# A minibinder against a WbqC-like protein, one variant at a time

The starting design was an 81-residue minibinder with three helices, set against a bacterial WbqC-like family protein. Every structure and every effect on binding described here was predicted by computation, not measured.

Target sequence: MCSEKTVVIHQPDFLPWLGFFQRLLSADLYLVLDNAQFLNNSRSWHNRDKIKTPQGERWLTVSVRKTAQKTPINQVLLADNTDWRGRNLSLLKHHYRRAPFFDQIYPELEHLYRSPATTLLDFNLRSIKMLLRLFAIDIPLRFAGELNPAGSSNAMLVDLLKKTAADRYLSGNGARAYFDPEPFRKAGIKVCWQSFRHPVYPQLHGDFIPGLSSIDLFFNCGIEQSRAILRSTMEGVRS

Starting design: DEEDEKEEKRLKKEHENLLKLFKKAFENGGHDGDTPDFKKFLKAYKKWRKKFGKFEKRILKKEEDNGGGEDAFLRRFSRRN

This is the structural model for those sequences.
Amino acid sequence: MCSEKTVVIHQPDFLPWLGFFQRLLSADLYLVLDNAQFLNNSRSWHNRDKIKTPQGERWLTVSVRKTAQKTPINQVLLADNTDWRGRNLSLLKHHYRRAPFFDQIYPELEHLYRSPATTLLDFNLRSIKMLLRLFAIDIPLRFAGELNPAGSSNAMLVDLLKKTAADRYLSGNGARAYFDPEPFRKAGIKVCWQSFRHPVYPQLHGDFIPGLSSIDLFFNCGIEQSRAILRSTMEGVRS
Amino acid sequence: DEEDEKEEKRLKKEHENLLKLFKKAFENGGHDGDTPDFKKFLKAYKKWRKKFGKFEKRILKKEEDNGGGEDAFLRRFSRRN
Repeated sequence: MCSEKTVVIHQPDFLPWLGFFQRLLSADLYLVLDNAQFLNNSRSWHNRDKIKTPQGERWLTVSVRKTAQKTPINQVLLADNTDWRGRNLSLLKHHYRRAPFFDQIYPELEHLYRSPATTLLDFNLRSIKMLLRLFAIDIPLRFAGELNPAGSSNAMLVDLLKKTAADRYLSGNGARAYFDPEPFRKAGIKVCWQSFRHPVYPQLHGDFIPGLSSIDLFFNCGIEQSRAILRSTMEGVRS
Repeated sequence: DEEDEKEEKRLKKEHENLLKLFKKAFENGGHDGDTPDFKKFLKAYKKWRKKFGKFEKRILKKEEDNGGGEDAFLRRFSRRN
């Protein structure tokens, strides 16, 4: 039985890459950072991720309504003035129809895009839950917006971790640059840094490209093998 | 055409065999190491992706020559919508 509770805090990104799910394999709780500011730029993964084409990687984008500056993710509405759902399904069919597991995976994406979601948060959570199910990851979710966290930046993260009774905070390496250890130490919370080496798998469309949406793995390798591939990245990952 | 369908079928079969090699290498404890099974997989993968890349370049050229490939694809994603 687990003697310490490990929490992951992460924004609810669209169809995330393997590293996102590897972190969740190590965690007891996914704390959804739905109160974070929505970013609509080339470095944001909130409403987009990458797929592979014969010409290389391409963005797969969820269209959203115009937002005011500093709008939190949980207040962003999906666009209703374009057929972005149909566009995305066409891109997926066009570029993945020769994948060995297209017939297994494409219906899952059709179901996702036919969802009644009207908000970015709902749509992204449906995409994450679809992938959690495909990876056979059983993890409870909590929502930062419902916990009324105090403070900002690292102080807010610590407050959220306290409110969820976390013993450990598992973070991706991208957060190291603004990490302040003192509030976590004072709260008795151990900070752990993800160790992830992207696996190589037989990928369509020429030379291997790491860091794409996890759907690239599923299209190329299928559900059973993808579950094993993700879990193999846990080799050597310890507290 | 018939030659393209034949090559596509051959590449699909090679891809299925490649997945079997990958699965064997993975189950025998090597997915990123120096094991003989993983090296066999990587060699097969390199050969297969080169063949597949050549096939895809040829198919894309035929679609451009027929005037329907990229142009039809881009029209679905009109920037004015």

Much of the binder gathered around one long target loop, Arg197 to Phe208. Binder Leu18, Leu19, Phe22, Phe41 and Tyr45 surrounded that loop's Pro202, and helix 2 followed it to His205 and Asp207. Helix 1 also leaned on the target helix carrying Ile229, while helix 3 reached target Arg87.

This design was our first reference. Each variant was made from the reference of the moment, compared with it, and replaced it only by ranking higher.

## Tyr45→Phe and Trp48→Phe

These two helix 2 mutations were predicted to be damaging. Binder Tyr45 had rested on target Pro202 and hydrogen-bonded to the backbone of Tyr201 and Gln203, while binder Trp48 lay against target Leu204. Phenylalanine lacks tyrosine's hydroxyl and is smaller than tryptophan, so either loss could have mattered. The variant could not be placed reliably on the target, and the reference stayed.

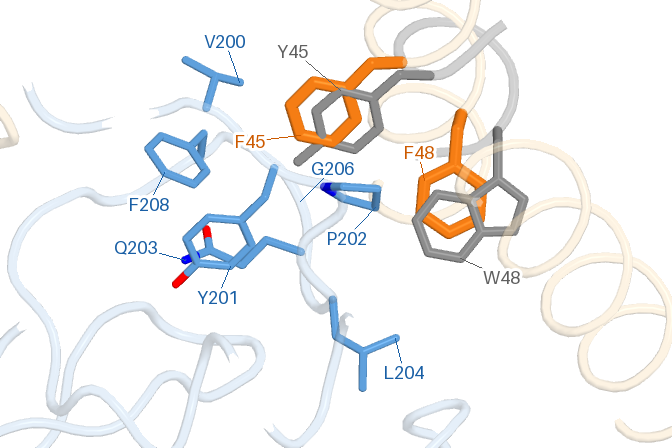
Tyr45→Phe and Trp48→Phe near target Tyr201 to Leu204, with old side chains gray, new ones orange and target residues blue. In every panel, a dashed line is a polar contact in that particular model; some don't hold up in repeat predictions, and the text doesn't count them.

## Phe26→Ile and Phe52→Tyr

This pair was expected to enhance affinity greatly. In helix 1, Ile26 kept the old ring's contacts with target Ala228 and Ile229 but let go of Ser232. In helix 2, Tyr52 stayed on target Leu204 and traded Arg98 for His205. Elsewhere, binder Phe22 moved from target Gln225 to Cys221, and binder Lys23 and Phe77 picked up target Gln225 and Ser90, respectively.

Perhaps the smaller isoleucine let helix 1 settle, or the more polar ring suited the histidine. We cannot divide the credit, and both mutations entered the reference.

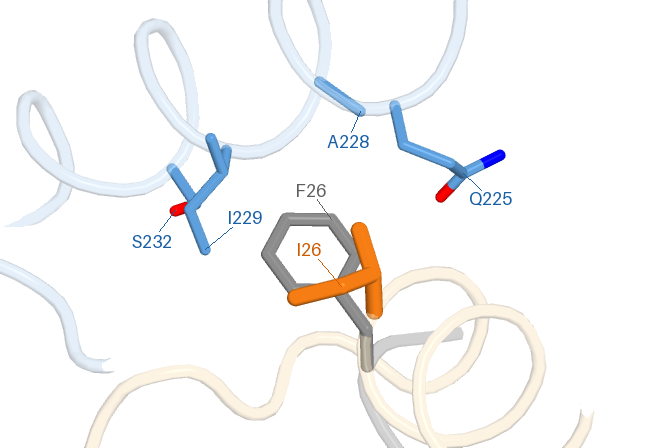
Phe26→Ile beside target Gln225, Ala228, Ile229 and Ser232.

## Trp48→Ser and Leu74→His

Here the prediction was severe damage, with no dependable binding arrangement. Serine at binder position 48 would leave little to cover target Leu204. In helix 3, Leu74 had only grazed target Arg58 and Leu91, and histidine made that spot more polar. Losing the large ring seemed the likelier cause, though it was not tested alone.

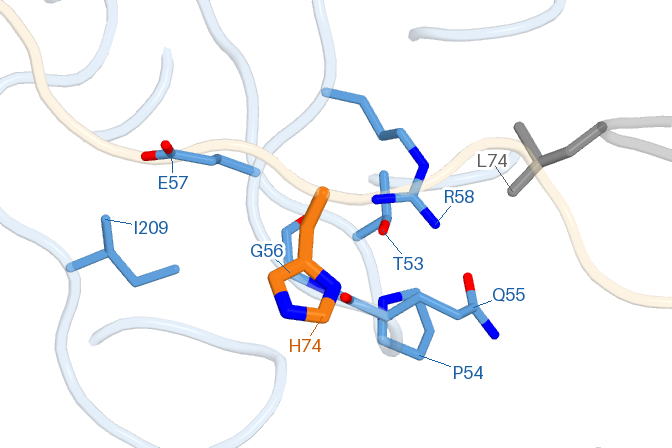
Leu74→His, with the variant overlaid on the earlier design's pose, near target Pro54, Gln55 and Arg58.

## Leu19→Met and Arg49→Phe

A large reduction in affinity was expected from this variant. Binder Leu19, in helix 1, had nestled against target Pro100 and Pro202. Binder Arg49, in helix 2, had lain along target Gly206 and formed a salt bridge with Asp207. Phenylalanine cannot pair with that charge, and flexible methionine may fit the prolines less well. The modelled complex was too uncertain to check either idea.

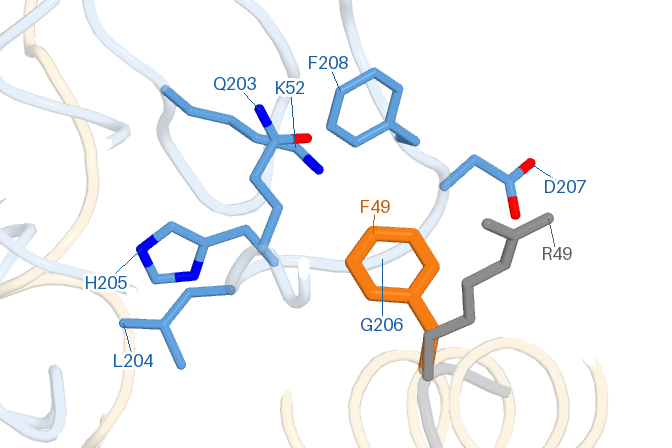
Arg49→Phe, with the variant overlaid on the earlier design's pose, near target Gly206 and Asp207.

## His31→Asn and Asp65→Lys

Together these were predicted to reduce affinity. In a binder loop, His31 had touched target Ser232, whereas Asn31 met target Pro199 and hydrogen-bonded to the backbone of Val200. Position 65, in helix 2, had no lasting target contact with either side chain.

Binder Glu63 gained a salt bridge to target Arg97, but binder Phe22, Tyr45 and Arg49 lost contact with target Cys221, Phe208 and Gly206, respectively. Those losses may have outweighed the gains, without telling us which mutation was responsible. The pair was set aside.

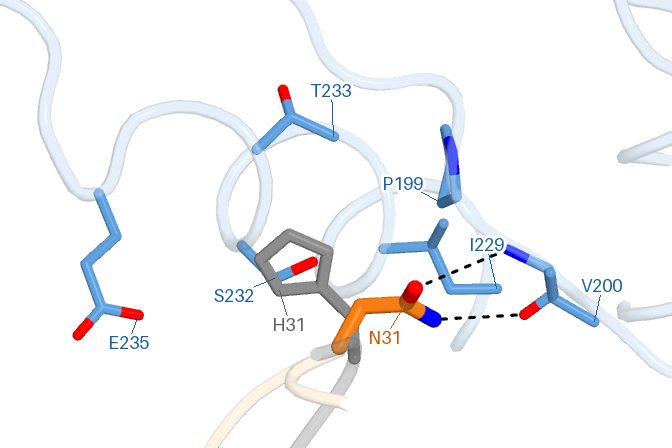
His31→Asn among target Pro199, Val200 and Ser232.

## Phe41→Met and Glu56→Lys

These helix 2 mutations were predicted to be highly damaging. Binder Phe41 had pressed against target Tyr201 and Pro202, and binder Glu56 had touched target Pro54 while hydrogen-bonding to His205. The variant gave no trustworthy pose. Removing a flat ring and reversing a charge could each have loosened this helix.

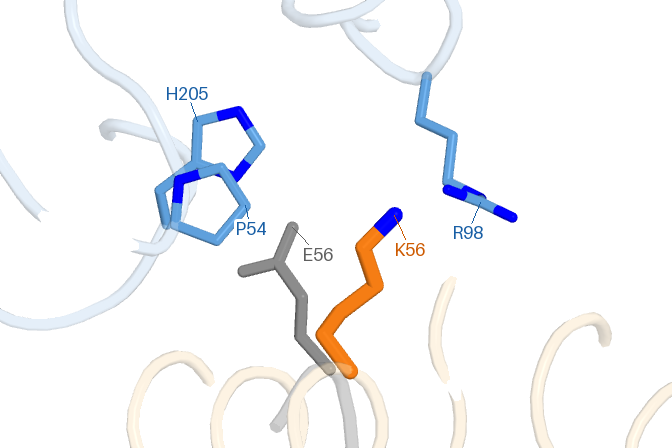
Glu56→Lys, with the variant overlaid on the earlier design's pose, near target Pro54, Arg98 and His205.

## Glu56→Gln and Asp71→Asn

Turning these two acids into amides was expected to reduce affinity sharply, and left the binder's placement unresolved. Binder Asp71, in helix 3, had made no consistent target contact, so suspicion fell on binder Glu56 and its bond to target His205. That interaction may need a carboxylate, although an indirect effect of the other mutation remained possible.

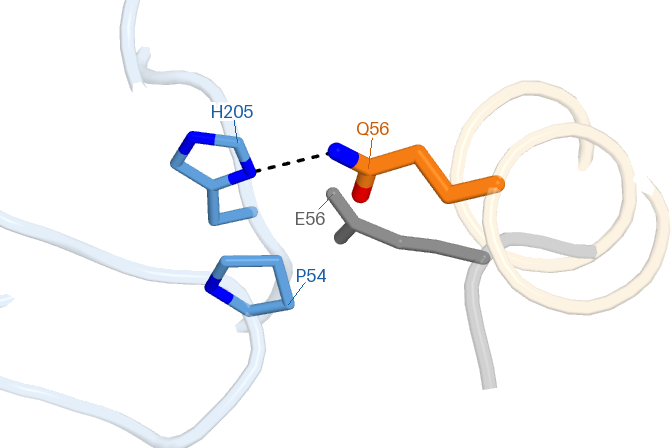
Glu56→Gln next to target Pro54 and His205.

## Arg49→Ser

This single mutation was predicted to be damaging. Binder Ser49 found a hydrogen bond to the backbone of target Gly206, but arginine's packing and its salt bridge to target Asp207 were gone. Binder Ile26 also lost target Ala228. Apparently a short, neutral side chain could not replace a long, positive one beside that acid.

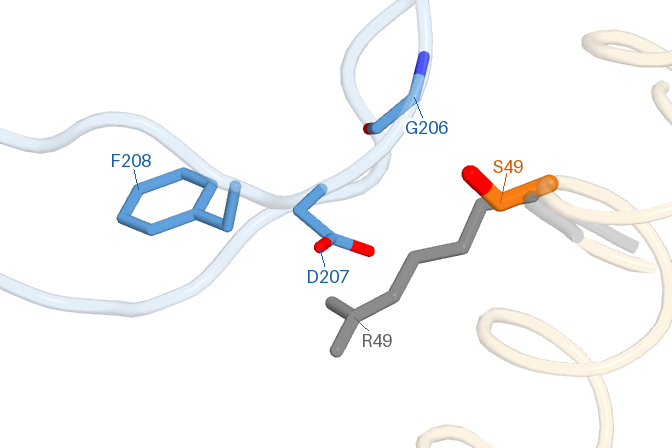
Arg49→Ser beside target Gly206, Asp207 and Phe208.

## Lys23→Glu and Phe41→Thr

Affinity was expected to fall steeply with this pair. Binder Lys23, in helix 1, had leaned on target Gln225, and glutamate reversed its charge. Threonine at binder position 41 offered far less surface for target Tyr201 and Pro202. As in the earlier variant lacking Phe41, no reliable complex emerged. That hinted that the ring mattered, although both variants carried a second mutation.

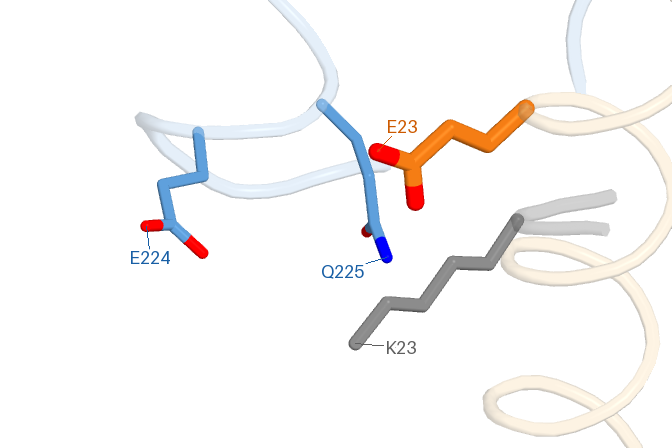
Lys23→Glu near target Glu224 and Gln225.

## Trp48→Phe and Glu70→Asp

Shrinking these two side chains was predicted to be very damaging. Binder Phe48 failed to hold target Leu204. In helix 3, Glu70 had rested on target His94 and His95, but Asp70 merely brushed His94. The binder shifted, gaining contacts with target Arg98 and the Tyr201 backbone while losing others with Cys221, Ile229 and Phe208. Both mutations preserved chemical character, so lost reach was a plausible explanation.

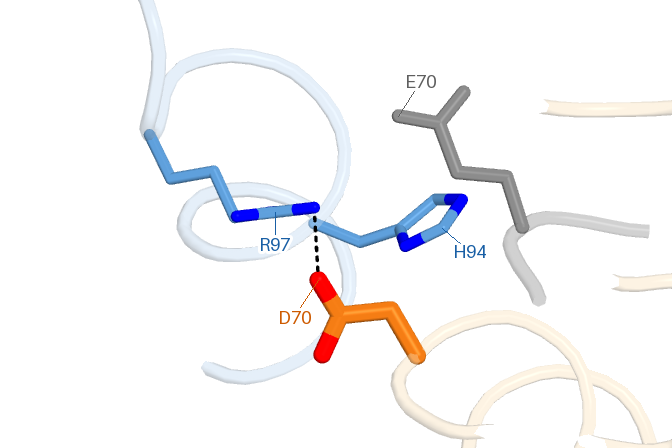
Glu70→Asp near target His94 and Arg97, with the old binder overlaid on the new pose.

## His31→Asn and Gly33→Gln

These two loop mutations were predicted to be advantageous. Binder Asn31 again exchanged target Ser232 for Pro199, and binder Gln33 lightly touched target Val200, where glycine had made no stable contact. Some packing against target Cys221, Asp207 and His94 was lost, so the contacts did not readily explain the gain.

Notice that the same asparagine had now appeared in both a worse and a better variant, suggesting that its partner mattered. Both mutations joined the reference.

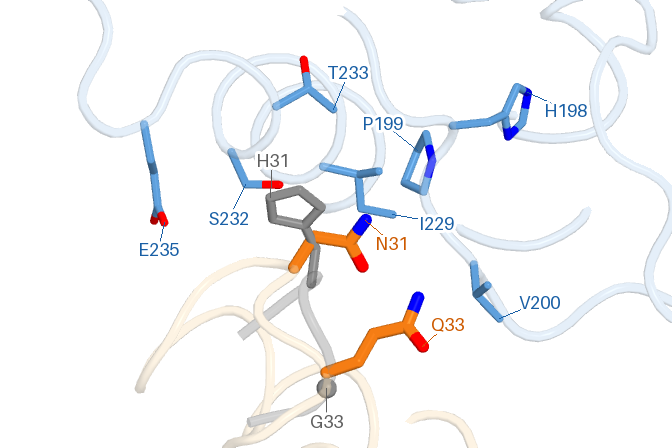
His31→Asn and Gly33→Gln near target Pro199, Val200 and Ser232.

## Glu56→Asp

Shortening this acid by one carbon was expected to reduce affinity greatly. Binder Asp56 still touched target Pro54 and hydrogen-bonded to His205, yet the binder moved. Its Leu60 slid from target Pro54 to Gln55, its Glu70 lost a salt bridge to target Arg58, and its Phe73 left target Ser90, although helix 1 gained contacts. One reading is that keeping the bond with a shorter side chain pulled other parts out of place.

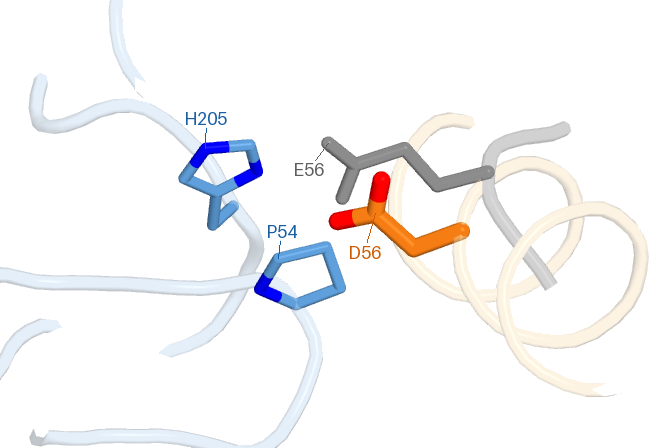
Glu56→Asp next to target Pro54 and His205.

## Phe77→Trp

The larger ring in helix 3 was predicted to be tolerated. Binder Phe77 had contacted target Gly86 and Ser90, and tryptophan contacted Gly86 and Arg87. This looked like an even trade along the target helix, and the reference kept phenylalanine.

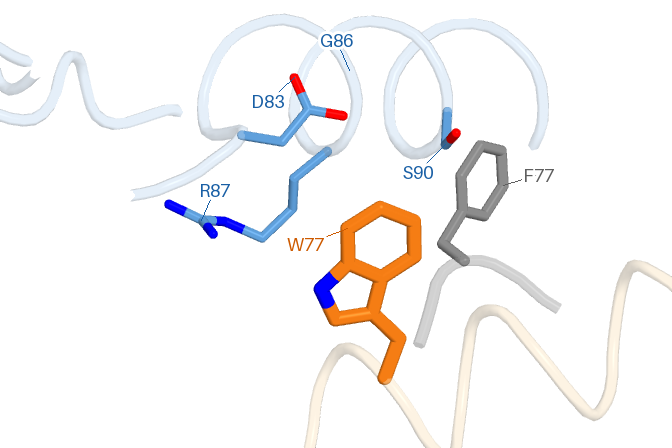
Phe77→Trp near target Gly86, Arg87 and Ser90, with the old binder overlaid on the new pose.

## Phe22→Leu

This helix 1 mutation was expected to enhance affinity. Binder Leu22 kept target Tyr201 and Ile229 but released Pro202, which binder His15 now touched and hydrogen-bonded through the proline's backbone. Binder Glu8 gained packing against target Arg98, while binder Leu19 lost target Pro100. The smaller side chain may have let the helix seat more favorably, and it was carried into the reference.

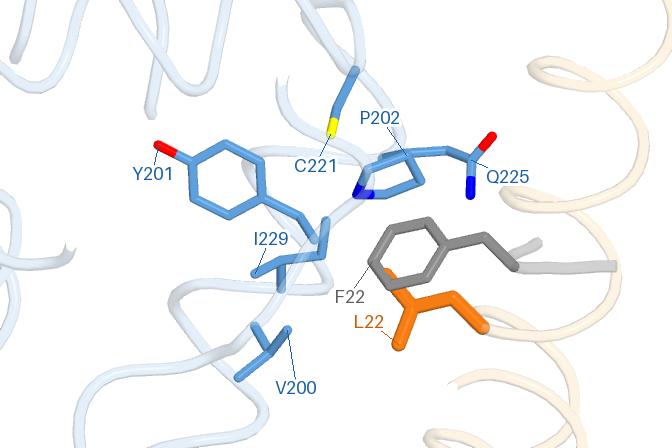
Phe22→Leu among target Tyr201, Pro202 and Ile229.

## His15→Phe and Gly68→Gln

Predicted affinity was essentially unchanged by this pair. In helix 1, Phe15 preserved histidine's packing against target Pro100, Pro202 and Asn220, but lacked its hydrogen bonds to the Pro202 and Asn220 backbones. Gln68, in a binder loop, skimmed target His94, and some packing with target Arg98, Val200 and Gln203 disappeared. Burying a more hydrophobic ring may have offset the losses. Neither mutation was kept.

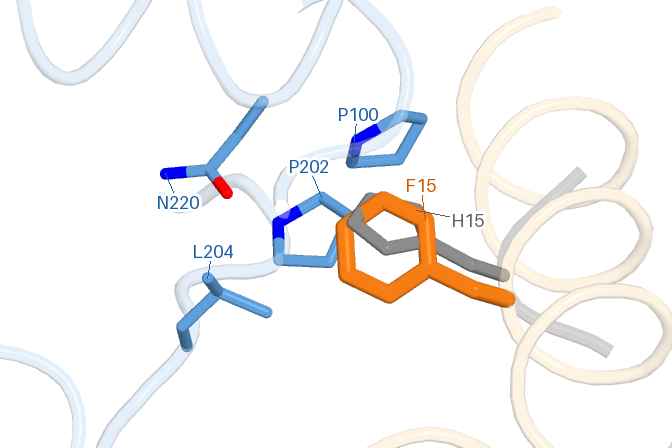
His15→Phe near target Pro100, Pro202 and Asn220.

## The design with Phe22→Leu, Phe26→Ile, His31→Asn, Gly33→Gln and Phe52→Tyr

The best design overall carried these five mutations. It ranked far above the start in the predictions, with a confidently modelled interface.

Final design: DEEDEKEEKRLKKEHENLLKLLKKAIENGGNDQDTPDFKKFLKAYKKWRKKYGKFEKRILKKEEDNGGGEDAFLRRFSRRN

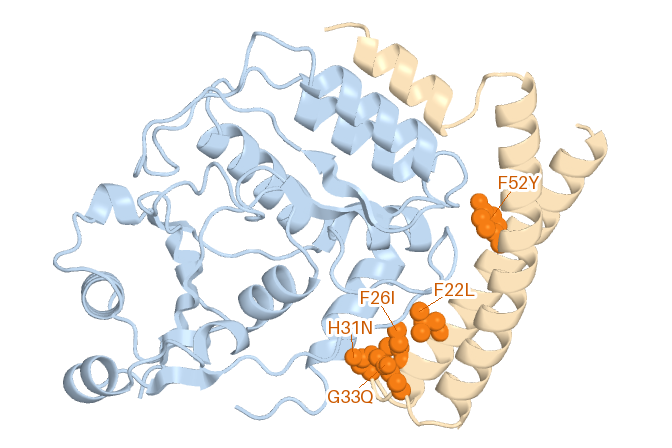
The whole final complex, with the target pale blue, the binder pale orange and side chains that differ from the start as orange spheres.

So what did this target want? The predictions favored a hydrophobic cradle around target Tyr201 and Pro202, built from binder Leu18, Leu19, Leu22, Phe41 and Tyr45, with the tyrosine also bonding to the target backbone. Facing target Ile229, they preferred aliphatic side chains to phenylalanine: leucine at binder position 22 and, tested only alongside Tyr52, isoleucine at 26.

Along helix 2, they favored large aromatics at 48 and 52 against target Leu204, arginine at 49 for target Asp207, and the full length of glutamate at 56 for target His205. In the binder loop, Asn31 and Gln33 were favored as a pair. Binder Glu70 tied helix 3 to target Arg58, His94 and His95, while binder positions 15 and 77 accepted other rings.

The clearest things to avoid were shortening binder Glu56 and trading binder Arg49 for serine. Every variant that replaced binder Phe41, Tyr45, Trp48 or Glu70 was also predicted to bind less well, though each carried two mutations.